User: The target is an N-terminal E2 ubiquitin-conjugating enzyme.

Target sequence: TVFCSFDYVFLMIWIVDMEGASGTLYEGEKFQLLFKFSSRYPFDSPQVMFTGDNIPVHPHVYSNGHICLSILTEDWSPALSVQSVCLSIISMLSSCKEKRRPPDNSFYVRTCNKNPKKTKWWYHDDTC

Starting minibinder sequence: QYSMDQVIILFGWAVVAKSPAELRERLAIAQIFQDGVREDSPNMQRLRRILARIRALAAAGDPNARAELERRLREFMEDLKRQ

Modelled complex:
Amino acid sequence: TVFCSFDYVFLMIWIVDMEGASGTLYEGEKFQLLFKFSSRYPFDSPQVMFTGDNIPVHPHVYSNGHICLSILTEDWSPALSVQSVCLSIISMLSSCKEKRRPPDNSFYVRTCNKNPKKTKWWYHDDTC
Amino acid sequence: QYSMDQVIILFGWAVVAKSPAELRERLAIAQIFQDGVREDSPNMQRLRRILARIRALAAAGDPNARAELERRLREFMEDLKRQ
Repeated sequence: TVFCSFDYVFLMIWIVDMEGASGTLYEGEKFQLLFKFSSRYPFDSPQVMFTGDNIPVHPHVYSNGHICLSILTEDWSPALSVQSVCLSIISMLSSCKEKRRPPDNSFYVRTCNKNPKKTKWWYHDDTC
Repeated sequence: QYSMDQVIILFGWAVVAKSPAELRERLAIAQIFQDGVREDSPNMQRLRRILARIRALAAAGDPNARAELERRLREFMEDLKRQ
């Protein structure tokens, strides 16, 4: 809760503010996550992506804010919460050893569905 | 097992229900998740009271049940943000 605050546009669309963990490559950086919840939530995963002015540079984060993380797609569970998703994303960022975009970033950004849940990963092999 | 944010979001989907039957169905789902939340905070107690009241209105066929849920949920969300 200390590193997260929220605001909402509609009751089913949340903006979550978060900050990079100390001692990581993202220390002091502030990020925004967009959560969009479908009518079948929590049985369907929410759409989750970075938004705003600072989209972190990470091998699993595309420059348009889309996130390659399995719990947002094939490993989603109704037991996961907004907080647990945020913690997973913080953990993903915190484990980063070198800031770089995914190797297919330009192609992905130009061709992807605006909803990352509907995107087929073109180099898909043990994603995330 | 479940969390307050899941209950809040399910309330939000109940607010946009398109029929009384859909409202009752979504409220029933929200009840199942709310019963699975172990937290017993003032905020959760408030959500439990909101759901109980709205379910009573919906069961009685009150045409304002959905609107009343929306009003109470928005007030709850604004109060939550100030904490």

Every structure and change in binding discussed here is computed, not measured.

Evaluate the effect of the binder mutations Ser3 to His and Ile9 to Arg on affinity for the target.

Model: Predicted affinity decreases sharply. The binder's Ser3 only grazes target Ser81, but Ile9, in helix 1, rests against the target's Trp14, Phe37 and Tyr41. The new design cannot be placed reliably on the target. A charged arginine among those aromatic rings is the likely problem, though the mutations are not tested separately. The starting design remains the reference.

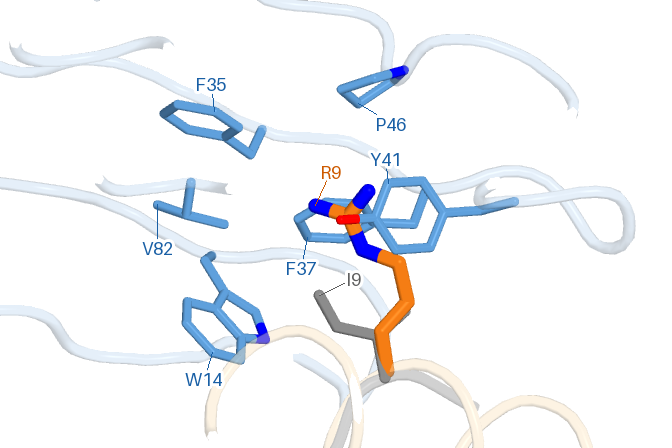
Ile9 to Arg, laid onto the earlier pose, with the old side chain gray, the new one orange and target residues, including Trp14, Phe37 and Tyr41, blue. Throughout, dashed lines are the polar contacts of just the one model drawn; only those that persist from model to model count as bonds in the text.

User: Would Asp5 to Glu with Trp13 to Gln hurt how this binder sticks to the target?

Model: Yes, it's predicted to hurt. In binder helix 1, Asp5 touches target Trp14 and Val82 and hydrogen-bonds to the Val82 backbone. Trp13 covers target Met12, Phe37, Ser38 and Ser39, with hydrogen bonds to the backbone there. No dependable pose emerges for this design; glutamate may be too long, or glutamine too polar. Neither is kept.

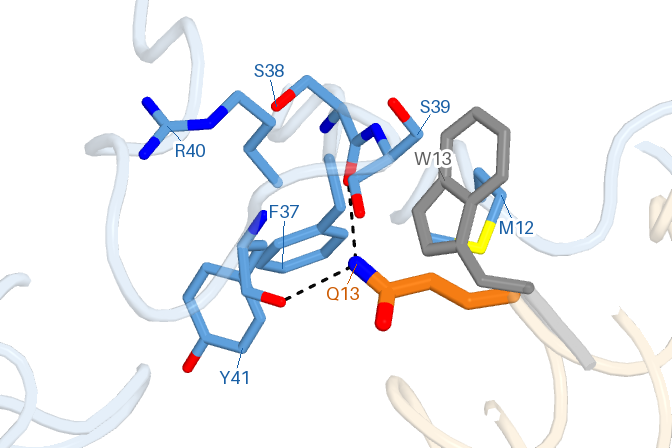
Trp13 to Gln, beside target Met12, Phe37, Ser38 and Ser39.

User: Is binding diminished in the design with Gln6 to His and Ile29 to Leu?

Model: No; it is predicted to be enhanced. His6, in binder helix 1, keeps glutamine's contact with target Tyr41 and its hydrogen bonds to the backbone of Pro78 and Leu80, and adds Pro42 and Ser81. In helix 2, Leu29 reaches target Phe43, where isoleucine had no steady partner. Elsewhere, binder Tyr2 gains target Ala79, while binder Leu80 loses target Phe6. Either mutation could help by filling out the interface, and this design becomes the reference.

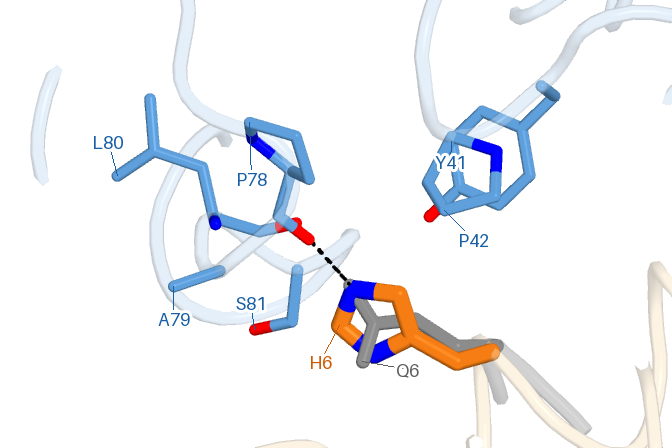
Gln6 to His, among target Tyr41, Pro42, Pro78, Leu80 and Ser81.

User: Is the design with Asp5 to Ser and Val16 to Ala going to bind the target worse?

Model: No, it is expected to bind far better. Binder Ser5 still touches target Trp14 and Val82, but lacks the hydrogen bonds that aspartate makes in the reference to the backbone of Val82 and Gln83. Ala16 only brushes target Met12, which valine sat against. These losses don't explain the gain, although removing a charge beside a nonpolar patch may make burial easier. Both mutations enter the reference.

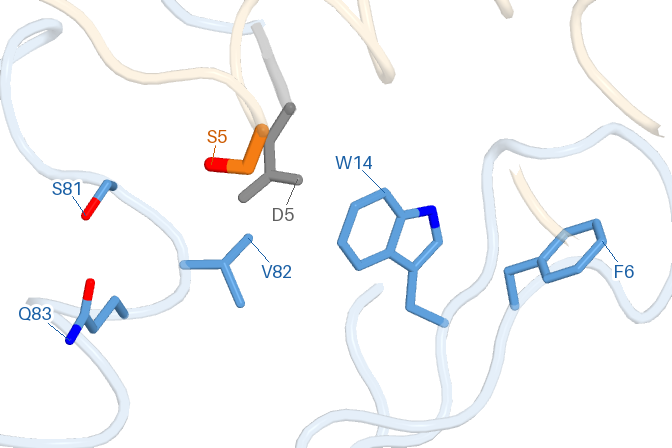
Asp5 to Ser, near target Trp14, Val82 and Gln83.

User: Give a verdict on Ser5 to Ile: tighter, looser, or same binding?

Model: Much looser, by prediction. Serine fits against target Trp14 and Val82, whereas isoleucine leaves the binder without a convincing pose. Those neighbours are hydrophobic, but there is probably too little room for a bulky, branched side chain. Ser5 stays.

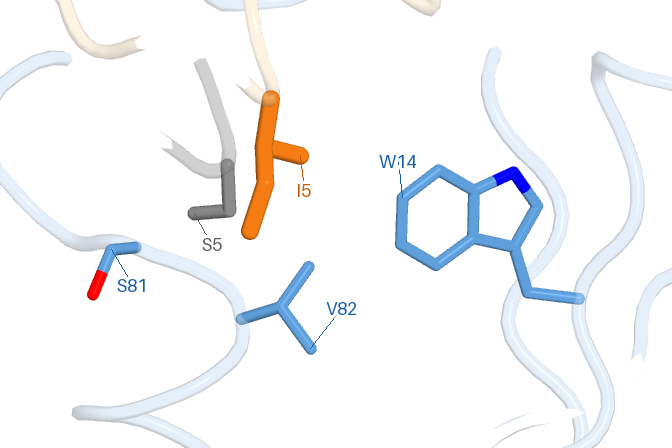
Ser5 to Ile, with target Trp14, Ser81 and Val82.

User: Would Phe33 to Met be considered an affinity-maturing change?

Model: No, it erodes predicted affinity. Phe33, in binder helix 2, lies against target Pro42 and Phe43, and methionine retains only Pro42. Binder Gln1 gains target Ala79 and binder Arg26 hydrogen-bonds to the target's Ser39 backbone, but these apparently don't make up for the lost contact between aromatic rings. The reference keeps Phe33.

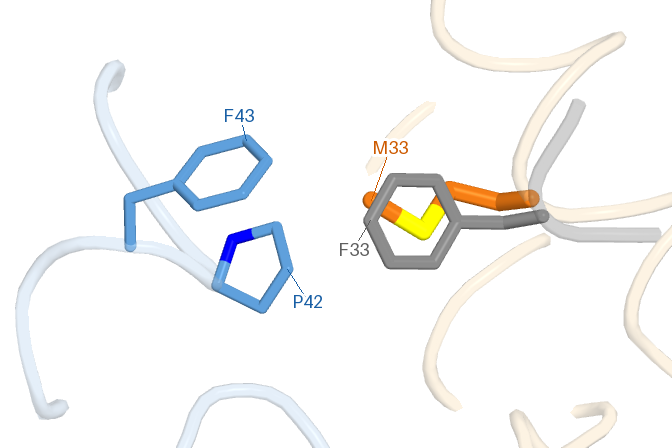
Phe33 to Met, next to target Pro42 and Phe43.

User: Evaluate the effect of Ile9 to Leu plus Arg74 to Val on affinity.

Model: Computed affinity drops steeply. In the reference, Ile9 meets target Trp14, Phe37 and Tyr41, and Arg74, in helix 4, leans on target Leu11. The new design's placement is uncertain. Leucine is just as nonpolar as isoleucine, so its different branching may matter, or valine may be too short to reach Leu11. Both are dropped.

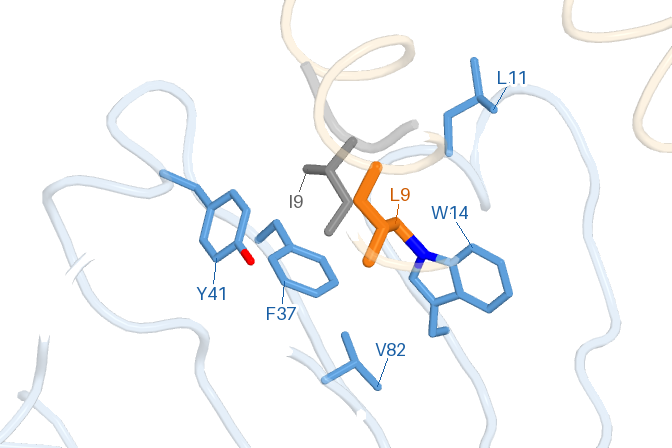
Ile9 to Leu, among target Trp14, Phe37 and Tyr41.

User: Would His6 to Glu with Phe33 to Asn hurt how the binder sticks?

Model: Yes, it's predicted to hurt badly. The binder's His6 bridges the target loops carrying Tyr41 and Pro78, while Phe33 covers target Pro42 and Phe43. With both rings gone, no reliable pose remains. Glutamate cannot donate hydrogen bonds to backbone carbonyls and asparagine offers little nonpolar surface, so either could be responsible. The reference is unchanged.

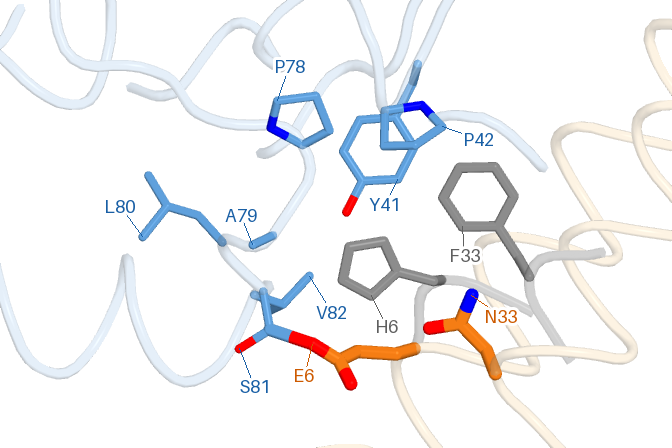
His6 to Glu and Phe33 to Asn, with target Tyr41, Pro42, Pro78 and Leu80.

User: Is binding diminished with Leu10 to Phe and Lys81 to Arg?

Model: Yes, modelled binding is greatly diminished. Leu10, in binder helix 1, skims target Tyr41 and Pro42, and Lys81, in helix 4, rests on target Phe6. There is no trustworthy pose to show what changes. Arginine preserves the charge, which may point to crowding by phenylalanine, but the pair leaves the cause open. Neither carries forward.

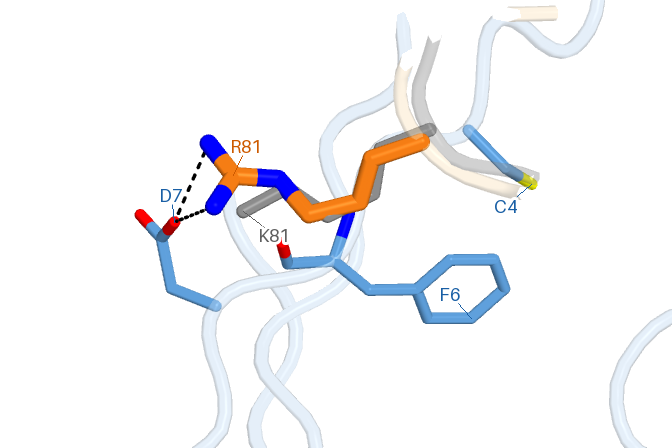
Lys81 to Arg, near target Cys4, Phe6 and Asp7.

User: Is the Gln1 to Met design going to bind worse?

Model: Yes, worse in the prediction. At the binder's N-terminus, methionine settles against target Ala79, which glutamine hardly reaches, and binder Trp13 gains a hydrogen bond to the target's Phe37 backbone. These added contacts don't account for the decline. Gln1 stays.

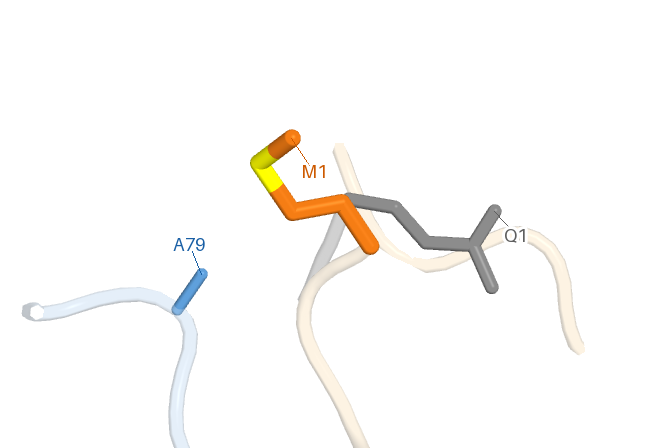
Gln1 to Met, beside target Ala79.

User: Give a verdict on Phe33 to Gln with Lys81 to Leu: tighter, looser, or same?

Model: Far looser, as computed. The reference sets Phe33 against target Pro42 and Phe43, and Lys81 against target Phe6; this design has no clear docked position. Losing the ring plausibly contributes, given the methionine result, and so might removing a positive charge near target Asp7. The reference stands.

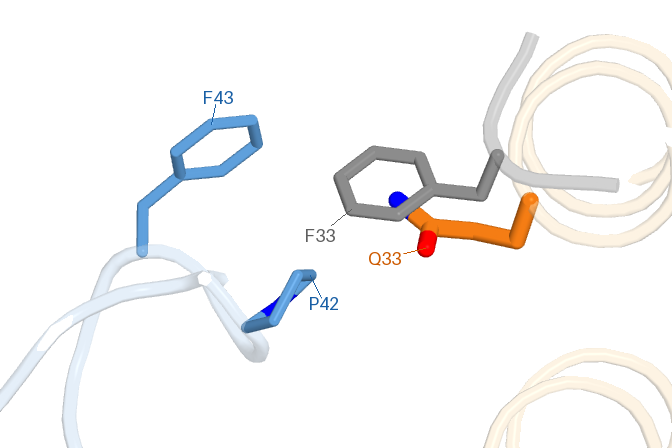
Phe33 to Gln, with target Pro42 and Phe43.

User: Would Trp13 to Leu be considered an affinity-maturing change?

Model: No, predicted affinity stays about flat. Leucine keeps target Met12 and Ser39 and adds Tyr41, while giving up Phe37, Ser38 and the hydrogen bond to the Ser38 backbone. Binder Arg26 gains a hydrogen bond to the target's Ser39 backbone, and binder His6 loses target Pro42. The large indole ring seems dispensable, but without a clear gain the reference is unchanged.

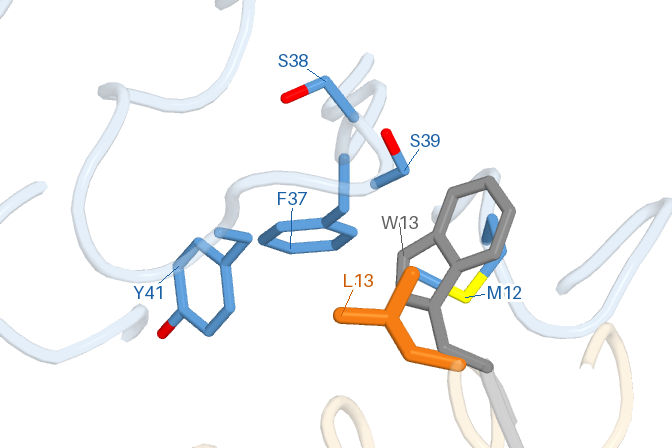
Trp13 to Leu, among target Met12, Phe37, Ser38, Ser39 and Tyr41.

User: Evaluate the effect of His6 to Phe on affinity.

Model: Affinity is predicted to fall a long way. Binder His6 touches target Tyr41, Pro42 and Ser81 while hydrogen-bonding to the backbone of Pro78 and Leu80. Phenylalanine is larger and has no ring nitrogens for such bonds, and the design finds no credible pose. An aromatic ring alone appears insufficient, and His6 stays.

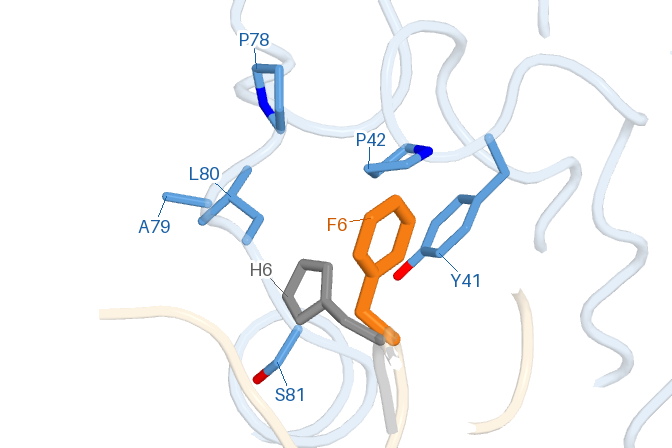
His6 to Phe, laid onto the earlier pose, with target Tyr41, Pro42, Pro78 and Leu80.

User: Would Trp13 to Ile hurt how the binder sticks?

Model: No, it's predicted to help, actually. Isoleucine trades tryptophan's contacts with target Phe37 and Ser38 for Tyr41, keeping Met12 and Ser39. Leucine has the same partners without the benefit, so those alone don't explain it. Isoleucine's shape may fit better, and it spares the contact between binder His6 and target Pro42. Ile13 joins the reference.

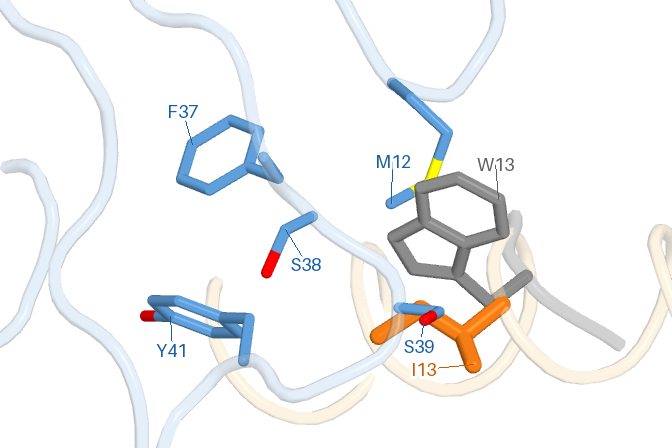
Trp13 to Ile, with target Met12, Phe37, Ser38, Ser39 and Tyr41.

User: Is binding diminished with His6 to Tyr and Glu78 to Lys?

Model: Yes, predicted binding is severely diminished. In the reference, His6 hydrogen-bonds to the target backbone at Pro78 and Leu80, and Glu78, in helix 4, to target Tyr8. The new design cannot be positioned with confidence. Tyrosine may be too big for the histidine site, as phenylalanine suggests, though the charge reversal could also cost something. Neither is kept.

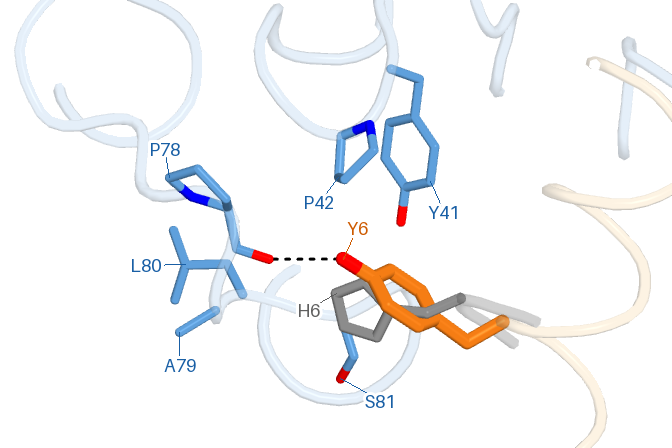
His6 to Tyr, near target Tyr41, Pro42, Pro78 and Leu80.

User: Is the design with Ile8 to Met and Leu73 to His going to bind worse?

Model: Yes, it is expected to bind far worse. Met8, in binder helix 1, preserves isoleucine's contact with target Trp14. In helix 4, however, His73 scarcely reaches target Leu11, which leucine sat against. Binder Arg74 also loses Leu11, and binder His6 loses target Pro42. Poorer nonpolar cover for Leu11 is a plausible cause, although Met8 may contribute. The reference holds.

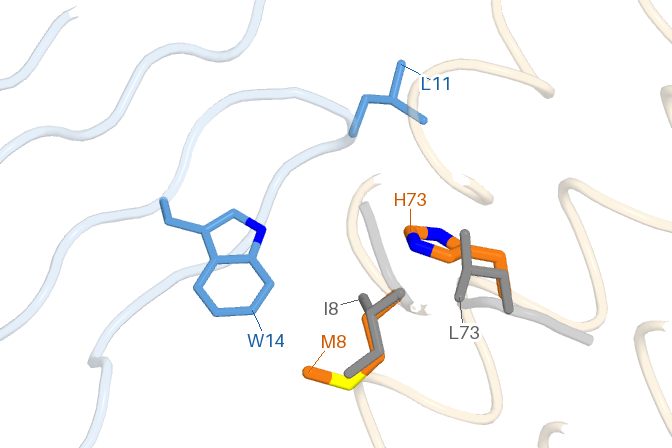
Ile8 to Met and Leu73 to His, with target Leu11 and Trp14.

User: Give a verdict on Ser5 to Thr with Phe33 to Gln: tighter, looser, or same?

Model: Much looser, in the model. The reference has Ser5 against target Trp14 and Val82, and Phe33 against target Pro42 and Phe43, while this design yields no dependable pose. Threonine adds a branch where space seems tight, and glutamine removes an aromatic ring. Either could do the damage, and both are discarded.

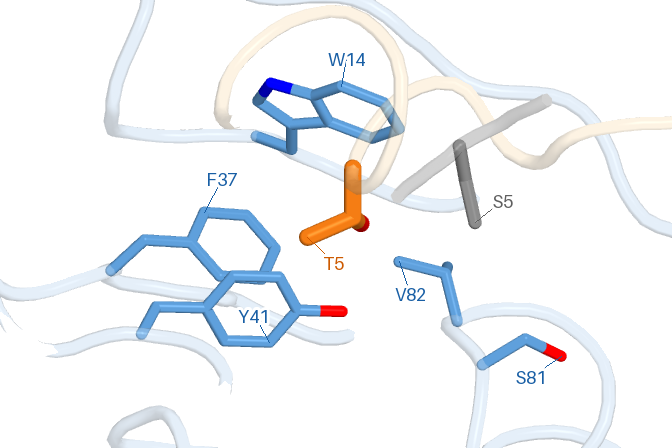
Ser5 to Thr, laid onto the earlier pose, near target Trp14, Ser81 and Val82.

User: Would Ile9 to Trp with Arg26 to His count as affinity-maturing?

Model: No, it heavily erodes predicted affinity. Binder Ile9 nestles among target Trp14, Phe37 and Tyr41, whereas Arg26, in helix 2, only grazes target Ser39. The design's pose is unresolved. Tryptophan probably overfills the aromatic site, though its effect is not isolated. The reference stays as it is.

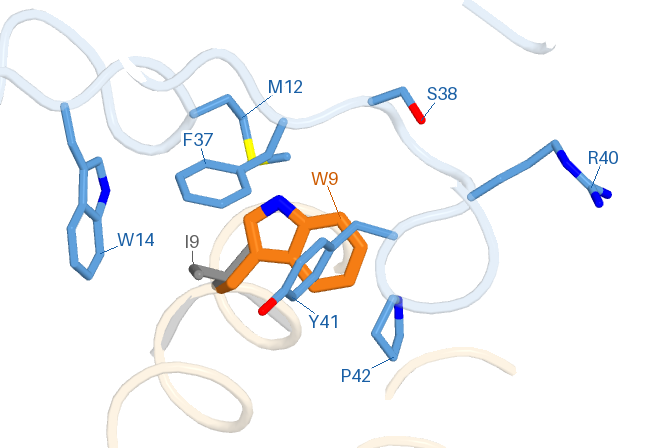
Ile9 to Trp, laid onto the earlier pose, among target Trp14, Phe37 and Tyr41.

User: Evaluate the effect of His6 to Ile on affinity.

Model: Predicted affinity decreases greatly. Isoleucine's side chain cannot reproduce histidine's hydrogen bonds to the target backbone at Pro78 and Leu80, and no reliable pose is found. Glutamine and histidine both make those bonds, which suggests that this site needs a hydrogen-bond donor of about their reach. His6 is retained.

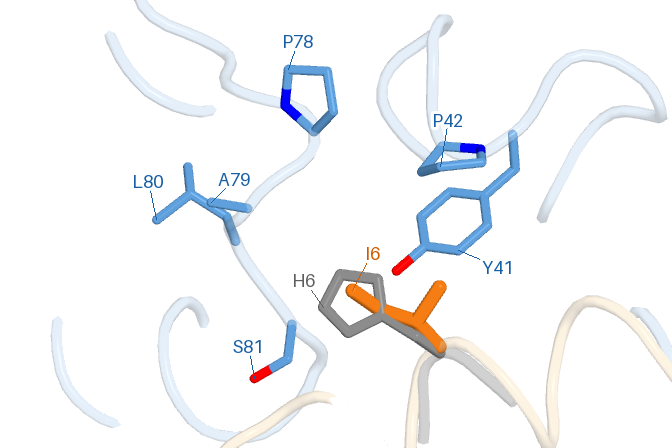
His6 to Ile, with target Tyr41, Pro42, Pro78 and Leu80.

User: Which design comes out best overall?

Model: It is the one carrying Asp5 to Ser, Gln6 to His, Trp13 to Ile, Val16 to Ala and Ile29 to Leu. It is predicted to bind far better than the start, with a confidently modelled interface.

Final sequence: QYSMSHVIILFGIAVAAKSPAELRERLALAQIFQDGVREDSPNMQRLRRILARIRALAAAGDPNARAELERRLREFMEDLKRQ

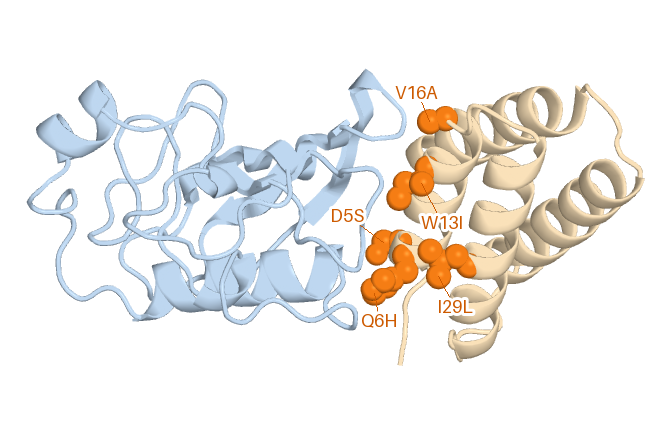
The whole final complex, with the target pale blue, the binder pale orange and the side chains that differ from the start as orange spheres.

User: What does this target want from a binder?

Model: The predictions favor closely fitted side chains on binder helix 1: a small serine at position 5 against target Trp14 and Val82, and histidine at 6, hydrogen-bonding to the target backbone at Pro78 and Leu80. They favor isoleucine at 9, among target Trp14, Phe37 and Tyr41, and again at 13, against target Met12, Ser39 and Tyr41. Ser5 arrives together with Ala16, and His6 with Leu29, so those gains belong to the pairs.

Around that helix, they favor the binder's aromatic Phe33 and nonpolar Leu29 over target Phe43, and a helix 4 that covers target Leu11 with Leu73 and Arg74.

The clearest things to avoid are isoleucine at binder position 5, nonpolar replacements at 6 and loss of the ring at 33; methionine at 1 is also disfavored. Paired mutations warn, less conclusively, against changing the charge, size or branching at 9, or putting a polar residue at 73.